# Antibody Fv mutants against an RNA polymerase alpha subunit C-terminal domain-containing protein

The target is an RNA polymerase alpha subunit C-terminal domain-containing protein from Empedobacter.

Target sequence: MKNNKIHSSSLSTKAKNTLSDFYWLTIGGKKIYKEISFSDVEPVNLAQISKLRNVGIITIKELTNFCKENDINYKAYKKPVDNRGRNKKQKQHA

Starting Fv, with heavy (HC) and light (LC) chains each numbered sequentially: VH: EVQLVQSGAEVKKPGESLKISCKGSGYTFTDYLIGWVRQMPGKGLEWMGIIVPIRGSTRYSPSFQGQVTISADKSITTAYLQWSSLKASDTAMYYCARYDERAYFAYWGQGTLVTVSS VL: DIVMTQTPLSSPVTLGQPASISCRSSQSIVSQHGKTELSWLQQRPGQPPRLLIYDVSNRFSGVPDRFSGSGAGTDFTLKISRVEAEDVGVYYCMQSVGNTFTFGGGTKVEIK

Folding the sequences together gives this model.
């Protein structure tokens, strides 16, 4: 599973693009799109991914669920929690 | 056969804008990264930045962040390097090169000489 | 940034004799997947750079076997076993493991 390619996975197009941008822009990876595997982006850092341009909560939830279902290591998306105990949606600002 | 063909030499004055091009052919343009490399007269190679053409995502060398703009038009398989205001110190040869993890920078454009003088 | 330091700056050699070029990185250039991401480029006079060696020791397609790369850790070497007239030019090492690409300062090989 971890050696599976991102481009051929069941993720939505937006989630695939988001992970690929995380790989290129945040990790500094240099593989071409079709060769990026899930092992190249582990641990999938959802807090860092949330800072990427045009990444919203729907994409974060999709990636979280996919990582859980496929046993992919990830770092949870967590915000400073106020007294209500709910995380707020964030928009990426580079 | 993979080819990277760059736009022709440029003679400019300080303060002018410039956009030079790098057209890829013989491969699927959006599958590979394109890097830009500067070589000042008589000097070594300096990496300026890369672009991911499928997404338009860019990463710049710290020395070049804010100094140039890298872009691509995937519909015509072309990457660009752009200055809003040229300086005499921008006089150099500029190369584009295709990057992948197996062959690194195996494929280079022929270079574009940019001369900036008053 | 990872600094790549090449020595010598200039290597005049007699035709047919060996040449040896050193490159040192300021820190490890081993990726999280265990690859040492060091390349060697050749730039002949008036030409764009040409890839010779990748991953320390692998010759790129079409590169003559008189070119060899070696090294480990932070110390790397390019050797030309028998220098030919066409080998005149500047040689660069390059690392690609970090968020940037870093070139060495170059070594000029010339026939004396």
């Amino acid at each position: 599973m971890k050696n599976n390619k991102i481009h051929s996975s069941s993720l939505s197009t937006k989630a695939k693009n988001t992970l690929s941008d995380f790989y290129w822009l945040t990790i500094g990876g240099k593989k071409i799109y079709k060769e990026i595997s899930f092992s190249d982006v582990e641990p999938v850092n959802l807090a860092q991914i949330s800072k990427l341009r045009n990444v919203g909560i729907i994409t974060i939830k999709e990636l979280t669920n996919f990582c859980k279902e496929n046993d992919i290591n990830y770092k949870a998306y967590k915000k400073p929690v106020d007294n209500r105990g709910r995380n707020k949606k964030q928009k990426q600002h580079a | 056969e993979v080819q990277l063909v760059q736009s022709g030499a440029e003679v400019k004055k300080p303060g002018e804008s410039l956009k030079i091009s790098c057209k890829g052919s013989g491969y699927t343009f959006t599958d590979y990264l394109i890097g830009w490399v500067r070589q000042m007269p008589g000097k070594g190679l300096e990496w300026m930045g890369i672009i991911v053409p499928i997404r338009g995502s860019t990463r710049y060398s710290p020395s070049f962040q804010g100094q140039v703009t890298i872009s691509a038009d995937k519909s015509i398989t072309t990457a660009y390097l752009q200055w809003s205001s040229l300086k005499a110190s921008d006089t150099a040869m500029y190369y584009c090169a295709r990057y992948d993890e197996r062959a690194y920078f195996a494929y280079w454009g022929q270079g574009t000489l940019v001369t900036v003088s008053s | 940034d990872i600094v790549m330091t090449q020595t010598p700056l200039s290597s005049p050699v007699t035709l047919g004799q060996p040449a040896s070029i050193s490159c040192r990185s300021s820190q490890s250039i081993v990726s999280q997947h265990g690859k040492t991401e060091l390349s060697w480029l050749q730039q002949r006079p008036g030409q764009p750079p040409r890839l010779l060696i990748y991953d320390v020791s692998n010759r790129f397609s079409g590169v003559p076997d008189r070119f060899s790369g070696s090294g480990a850790g932070t110390d790397f070497t390019l050797k030309i076993s028998r220098v030919e007239a066409e080998d005149v030019g500047v040689y660069y090492c390059m690392q690609s493991v970090g968020n940037t690409f870093t070139f060495g300062g170059g070594t000029k090989v010339e026939i004396k």

All structures and binding effects described here are predictions, and none has been measured.

## CDR-H2 and the helical face around target W24

The first mutant combines HC L33D and HC R55S, and is expected to hurt binding badly. In the starting design, HC L33 rests against target K30, while HC R55 touches target N17 and forms a salt bridge with target D21. The mutant cannot be placed reliably, so its contacts are unknown, though both shorter, polar side chains may give up packing.

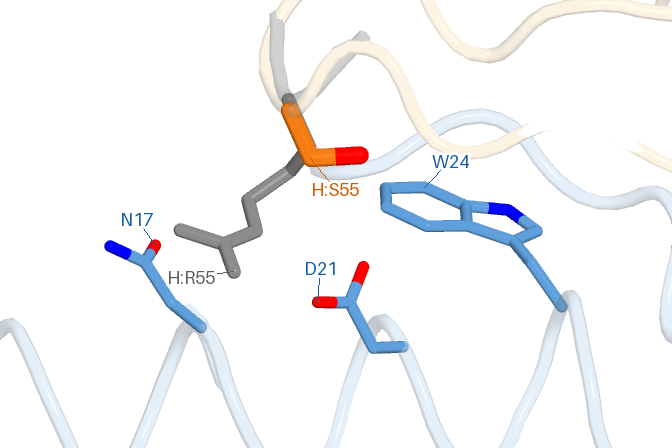
HC R55S, laid onto the starting pose, with the old side chain gray, the new one orange and target N17, D21 and W24 blue. Here and below, any dashes link polar atoms that lie close in one sampled model; the discussion ignores those that don't recur across predictions.

HC V52K with HC S57K, also made from the start, is expected to hurt. HC V52 lies against target W24, and HC S57 hydrogen-bonds to target D21 and touches target L25. No dependable pose emerges for the lysines; long, charged side chains plausibly fit poorly beside this hydrophobic patch.

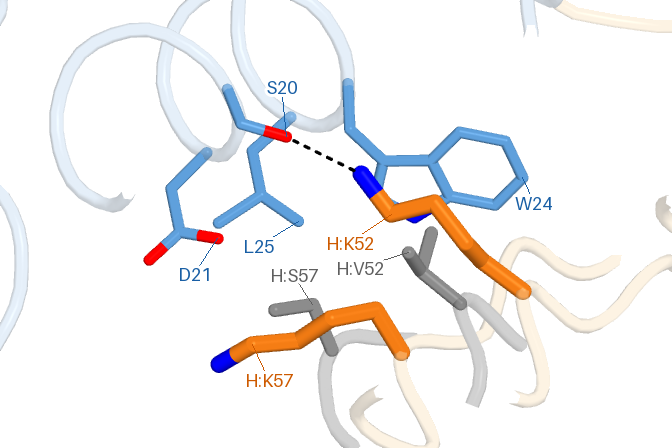
HC S57K and HC V52K near target D21, W24 and L25.

Pairing HC R55L with HC R102E is expected to help. Two salt bridges disappear, from HC 55 to target D21 and from HC 102 to target E35. The leucine still meets target N17, and the glutamate only grazes target K30. The pose shifts, bringing HC I50 and HC V52 against target L25 and moving the hydrogen bond of HC R59 from the backbone of target W24 to that of L25. This hydrophobic packing may outweigh the losses. The mutant becomes the running best.

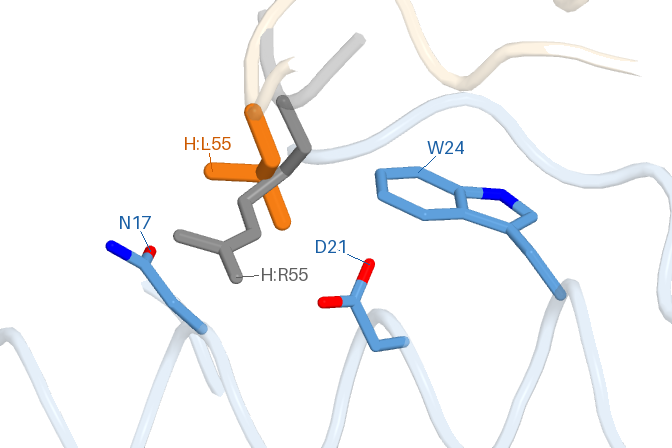
HC R55L beside target N17, D21 and W24.

## The CDR3 loops and the stretch around target G28

Next come HC D100T and LC N99G, together expected to help greatly. HC 100 only brushes target K30, before and after. LC N99 hydrogen-bonds to the backbone of target W24 and packs against target G28, whereas glycine scarcely reaches target I27 and G28. These contacts do not explain the gain, though glycine might let the loop settle more easily. Both mutations join the running best.

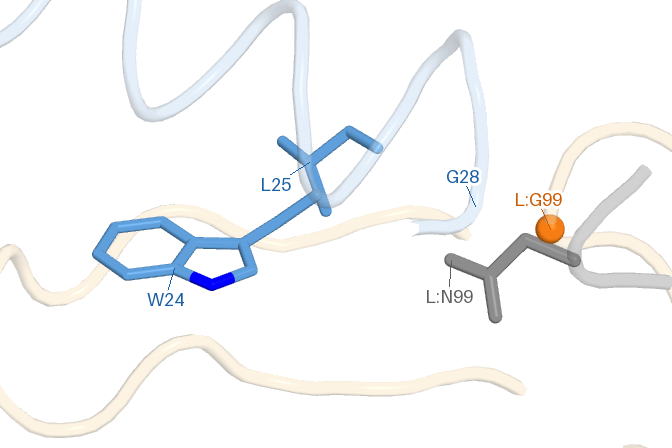
LC N99G with target W24, L25 and G28.

## Heavy-chain loops from target N17 to I32

HC S57T plus HC E101N is expected to hurt considerably. Threonine keeps the serine's hydrogen bond to target D21 and adds packing against target D21 and L25. HC E101 leans on target I32, but asparagine only skims target K30 to I32. The cost could lie in that lost contact, the lost charge or crowding by threonine's methyl group.

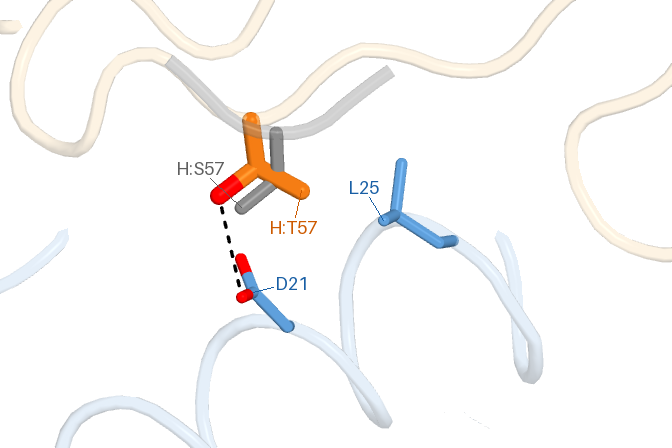
HC S57T next to target D21 and L25.

With HC L33S and HC L55Y, the change is expected to hurt severely. Tyrosine preserves the leucine's contacts with target N17 and W24 and adds a hydrogen bond to the former. Serine, however, loses the hold of HC L33 on target W24, and packing against target K30 and I32 also lapses. One extra hydrogen bond apparently cannot repay this.

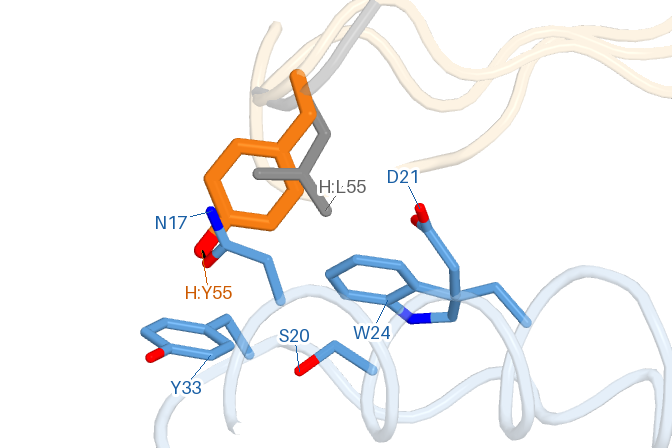
HC L55Y among target N17, S20, D21, W24 and Y33.

Combining HC L33M and HC V52Y is expected to hurt a great deal. Methionine leaves target W24 and hardly reaches target G29. Tyrosine keeps the valine's contact with target W24 but not with target L25, which HC I50 also loses. A salt bridge appears between LC E37 and target K30, yet the original aliphatic pair seems a better fit.

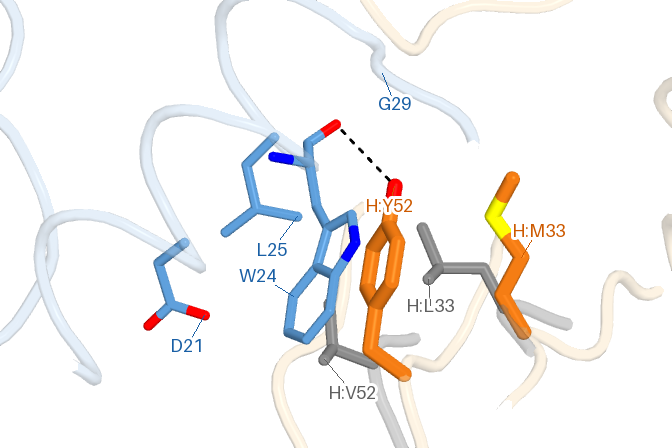
HC V52Y and HC L33M with target D21, W24, L25 and G29.

HC T100D, a return to the starting residue, comes with HC A103S, and the pair is expected to hurt sharply. Both positions lose a faint contact with target K30. Nearby, HC E101 leaves target I32, and HC Y104 loses its packing and hydrogen bond to target G28. HC 100 and HC 103 may therefore matter by shaping CDR-H3, although their effects are not separated.

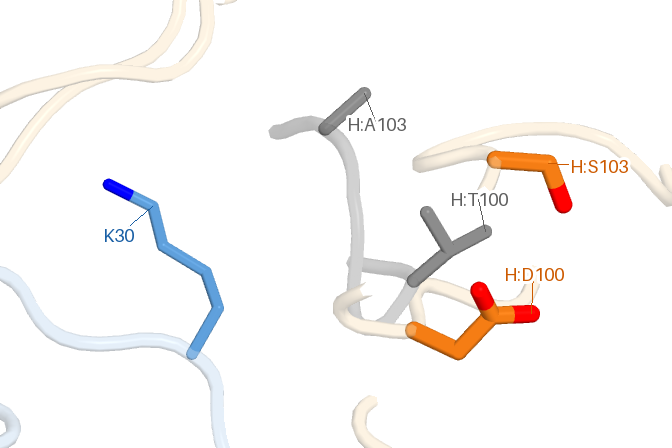
HC T100D and HC A103S near target K30.

The mutant carrying HC D31W and HC Y99E is expected to hurt binding heavily. In the running best, HC D31 sits against target I32 and HC Y99 against target K30. Glutamate could in principle pair with that lysine, but no trustworthy pose is available to show it. Added bulk at HC 31 or the missing ring at HC 99 could be responsible.

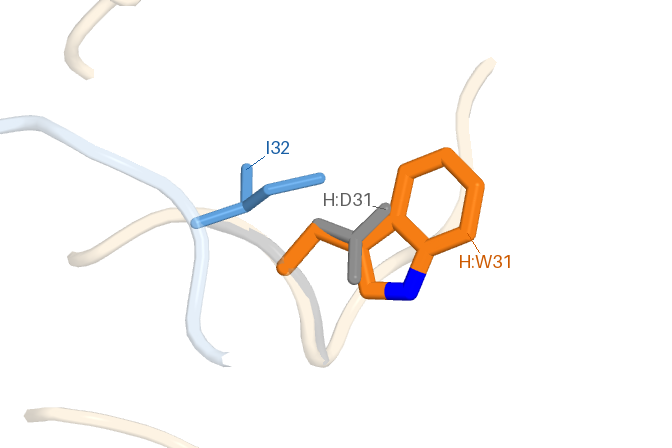
HC D31W, laid onto the earlier pose, beside target I32.

HC L55S together with HC E102W is expected to hurt. Serine stays against target N17 and gains a hydrogen bond to target D21, but gives up the leucine's contact with target W24. Tryptophan, like the glutamate it replaces, only grazes target K30. Less hydrophobic cover for target W24 is one possible cause, and the lost negative charge another.

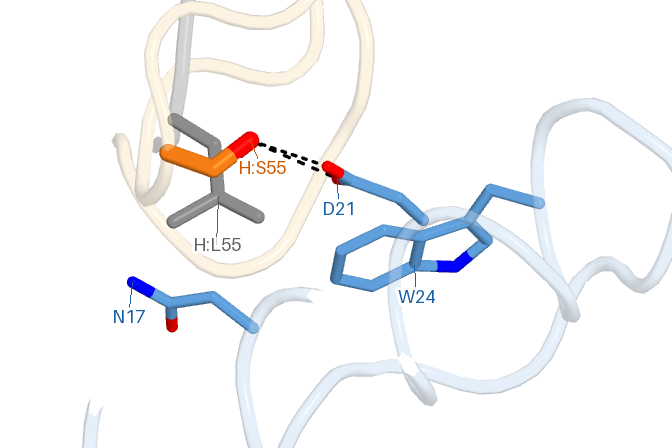
HC L55S with target N17, D21 and W24.

Introducing HC R59W and HC E102Y is expected to hurt. Tryptophan lies against target L25 as arginine does, but makes no hydrogen bond to its backbone. HC 102 remains at the fringe of target K30, while HC E101 slips off target I32. The larger rings thus seem to offer nothing in exchange for the contacts lost.

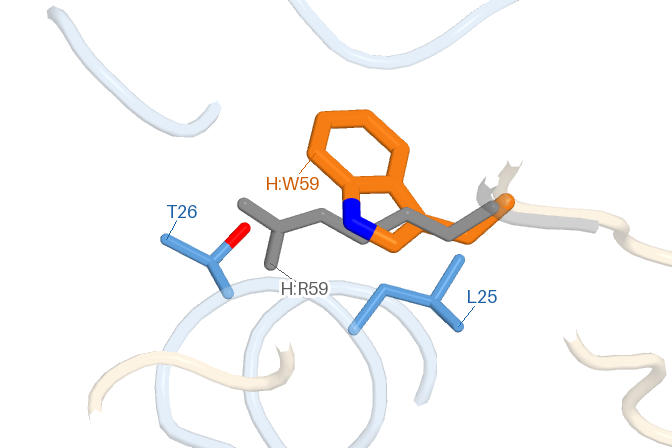
HC R59W beside target L25 and T26.

## Both chains around target L25 to K30

HC I50V and LC G98R are jointly expected to help. The shorter valine largely withdraws from target L25, and the arginine, like glycine before it, only skims target L25 to G28. The gains appear in CDR-L1, where LC Q32 hydrogen-bonds to the backbone of target E42 and LC H33 packs against target D40, suggesting an indirect effect. Both mutations are carried into the running best.

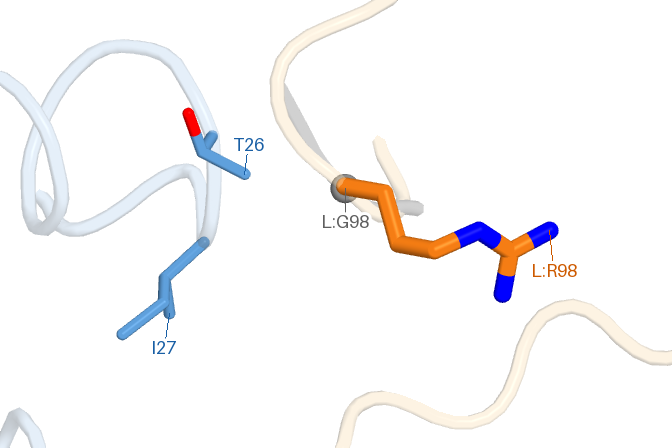
LC G98R near target T26 and I27.

HC Y104D, paired with the reversion LC R98G, is expected to hurt substantially. HC Y104 hydrogen-bonds to the backbone of target G28 and packs against target G28 and K30. Aspartate keeps only the lysine, forming a salt bridge with it, as does LC E37, while HC Y99 loses it. Contacts at LC 98 stay faint. Charge pairing seems a poor substitute for the tyrosines' contacts, though the reversion may share the blame.

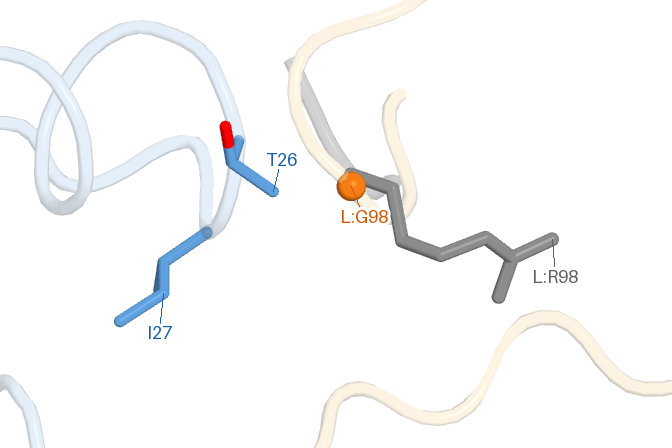
LC R98G near target T26 and I27.

Taken together, HC V52A and HC Y104L are expected to hurt badly. Alanine still reaches target W24 but not L25. Leucine stays on target K30 but has no hydroxyl to bond with target G28. HC E101 moves from target I32 to K30 and K31, and LC Q32 loses its bond to target E42. Each original side chain spans two target residues, which may be its value.

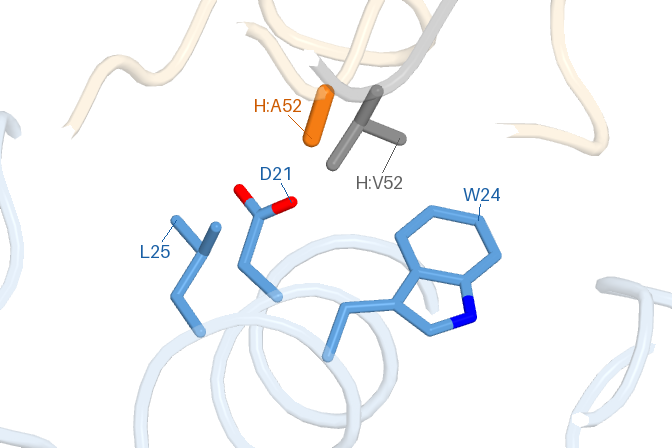
HC V52A with target D21, W24 and L25.

The combination of HC S57N and HC R59I is expected to hurt greatly. Asparagine retains the hydrogen bond to target D21 and packs against it too. Isoleucine touches target L25, but its side chain cannot hydrogen-bond to the backbone there, and HC Y99 comes off target K30. As with HC R59W, the missing bond is a plausible cost.

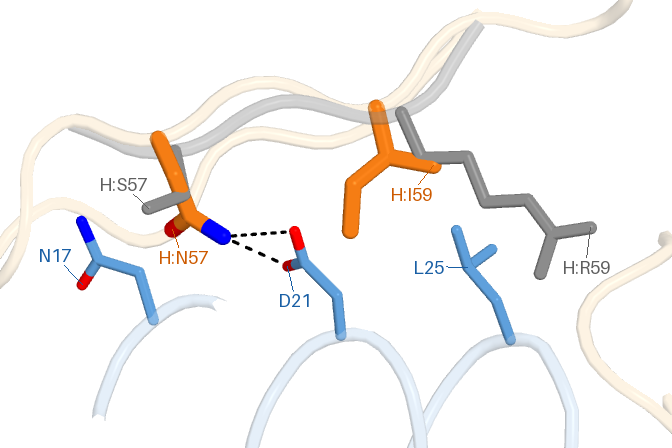
HC S57N and HC R59I with target N17, D21 and L25, the old binder laid onto the new pose.

## The CDR1 loops at target W24 and E42

HC L33W alongside LC Q32R is expected to hurt severely. Tryptophan remains on target W24. Arginine keeps the glutamine's contacts with target I27 and E42 and adds a hydrogen bond to the backbone of target P43. HC Y104 loses its packing against target G28 but bonds to the backbone of target G29, and LC E37 pairs with target K30. The contacts do not account for so large a drop.

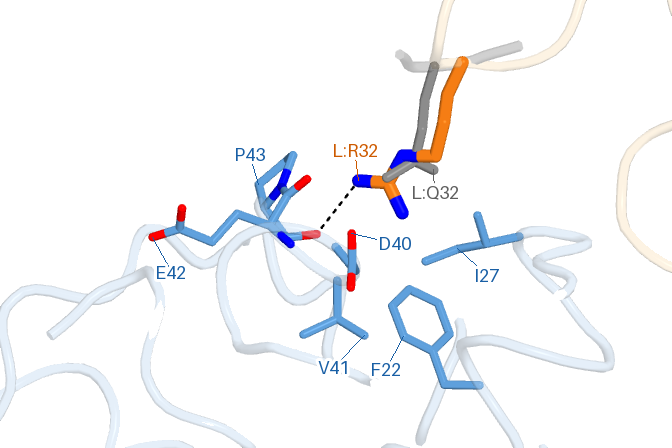
LC Q32R among target F22, I27 and D40 to P43.

## CDR-H3 at target G28 and K30

Making HC A103E and HC Y104D together is expected to hurt a great deal. Alanine's light touch on target K30 gives way to no lasting contact, and aspartate again exchanges target G28 for a salt bridge with K30. LC E37 and LC S96 also engage that lysine, but HC E101 leaves target I32 and LC Q32 releases target I27 and E42. Polar contacts gathered on one lysine apparently cannot replace a broader grip.

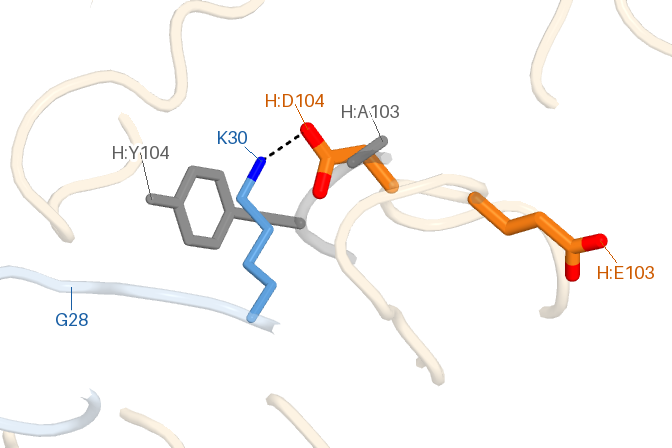
HC Y104D and HC A103E beside target G28 and K30.

HC Y104D with LC V97L is expected to hurt. Neither residue at LC 97 holds a contact with the target. Aspartate and LC E37 again form salt bridges with target K30, while HC 104 loses target G28, HC Y99 loses target K30 and LC H33 stops packing against target D40. The penalty is smaller than with LC R98G, hinting that LC R98 is useful or that LC L97 partly compensates.

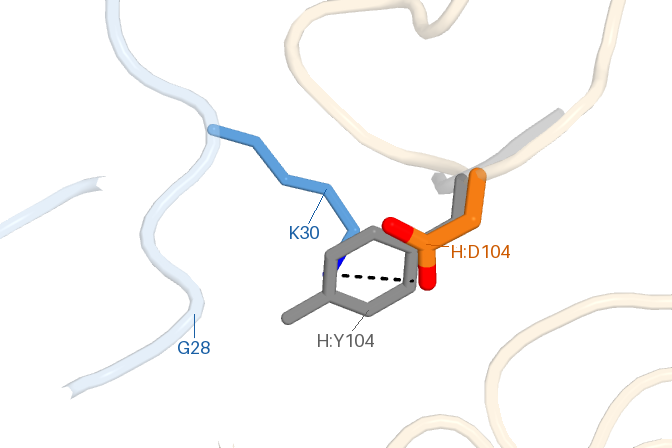
HC Y104D beside target G28 and K30.

## The whole interface

The best design overall carries HC I50V, R55L, D100T and R102E with LC G98R and N99G. Relative to the start, this set is expected to help binding greatly, and its interface is predicted with confidence.

Final sequence: VH: EVQLVQSGAEVKKPGESLKISCKGSGYTFTDYLIGWVRQMPGKGLEWMGVIVPILGSTRYSPSFQGQVTISADKSITTAYLQWSSLKASDTAMYYCARYTEEAYFAYWGQGTLVTVSS VL: DIVMTQTPLSSPVTLGQPASISCRSSQSIVSQHGKTELSWLQQRPGQPPRLLIYDVSNRFSGVPDRFSGSGAGTDFTLKISRVEAEDVGVYYCMQSVRGTFTFGGGTKVEIK

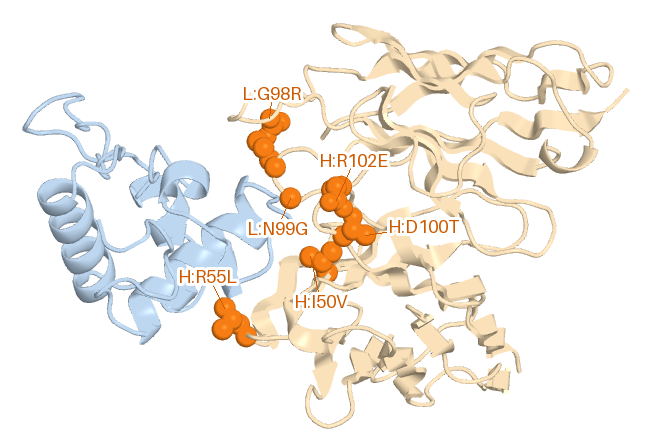
The final complex, with the target pale blue, the binder pale orange and side chains that differ from the start as orange spheres.

Because the mutations come in pairs, preferences at single positions are inferences. The predictions favor aliphatic side chains over target W24 and L25, supplied by HC L33, V52, I54 and L55. At the edge of that patch, they favor a small hydroxyl at HC 57 for target D21 and arginine at HC 59 for the backbone of target L25.

Along the target's G28 to I32 stretch, they favor tyrosines at HC 99 and HC 104 against K30, the latter also bonding to the G28 backbone, with HC D31, Y32 and E101 around target I32. Polar LC Q32 and LC H33 hold the backbone of target E42 and D40, respectively. HC T100, HC E102, LC R98 and LC G99 belong to favored pairs despite making little contact.

The predictions disfavor replacing HC L33, shrinking or enlarging HC V52, removing the hydrogen-bond donor that reaches target L25, and trading the CDR-H3 tyrosines for acids, even where a salt bridge to target K30 results.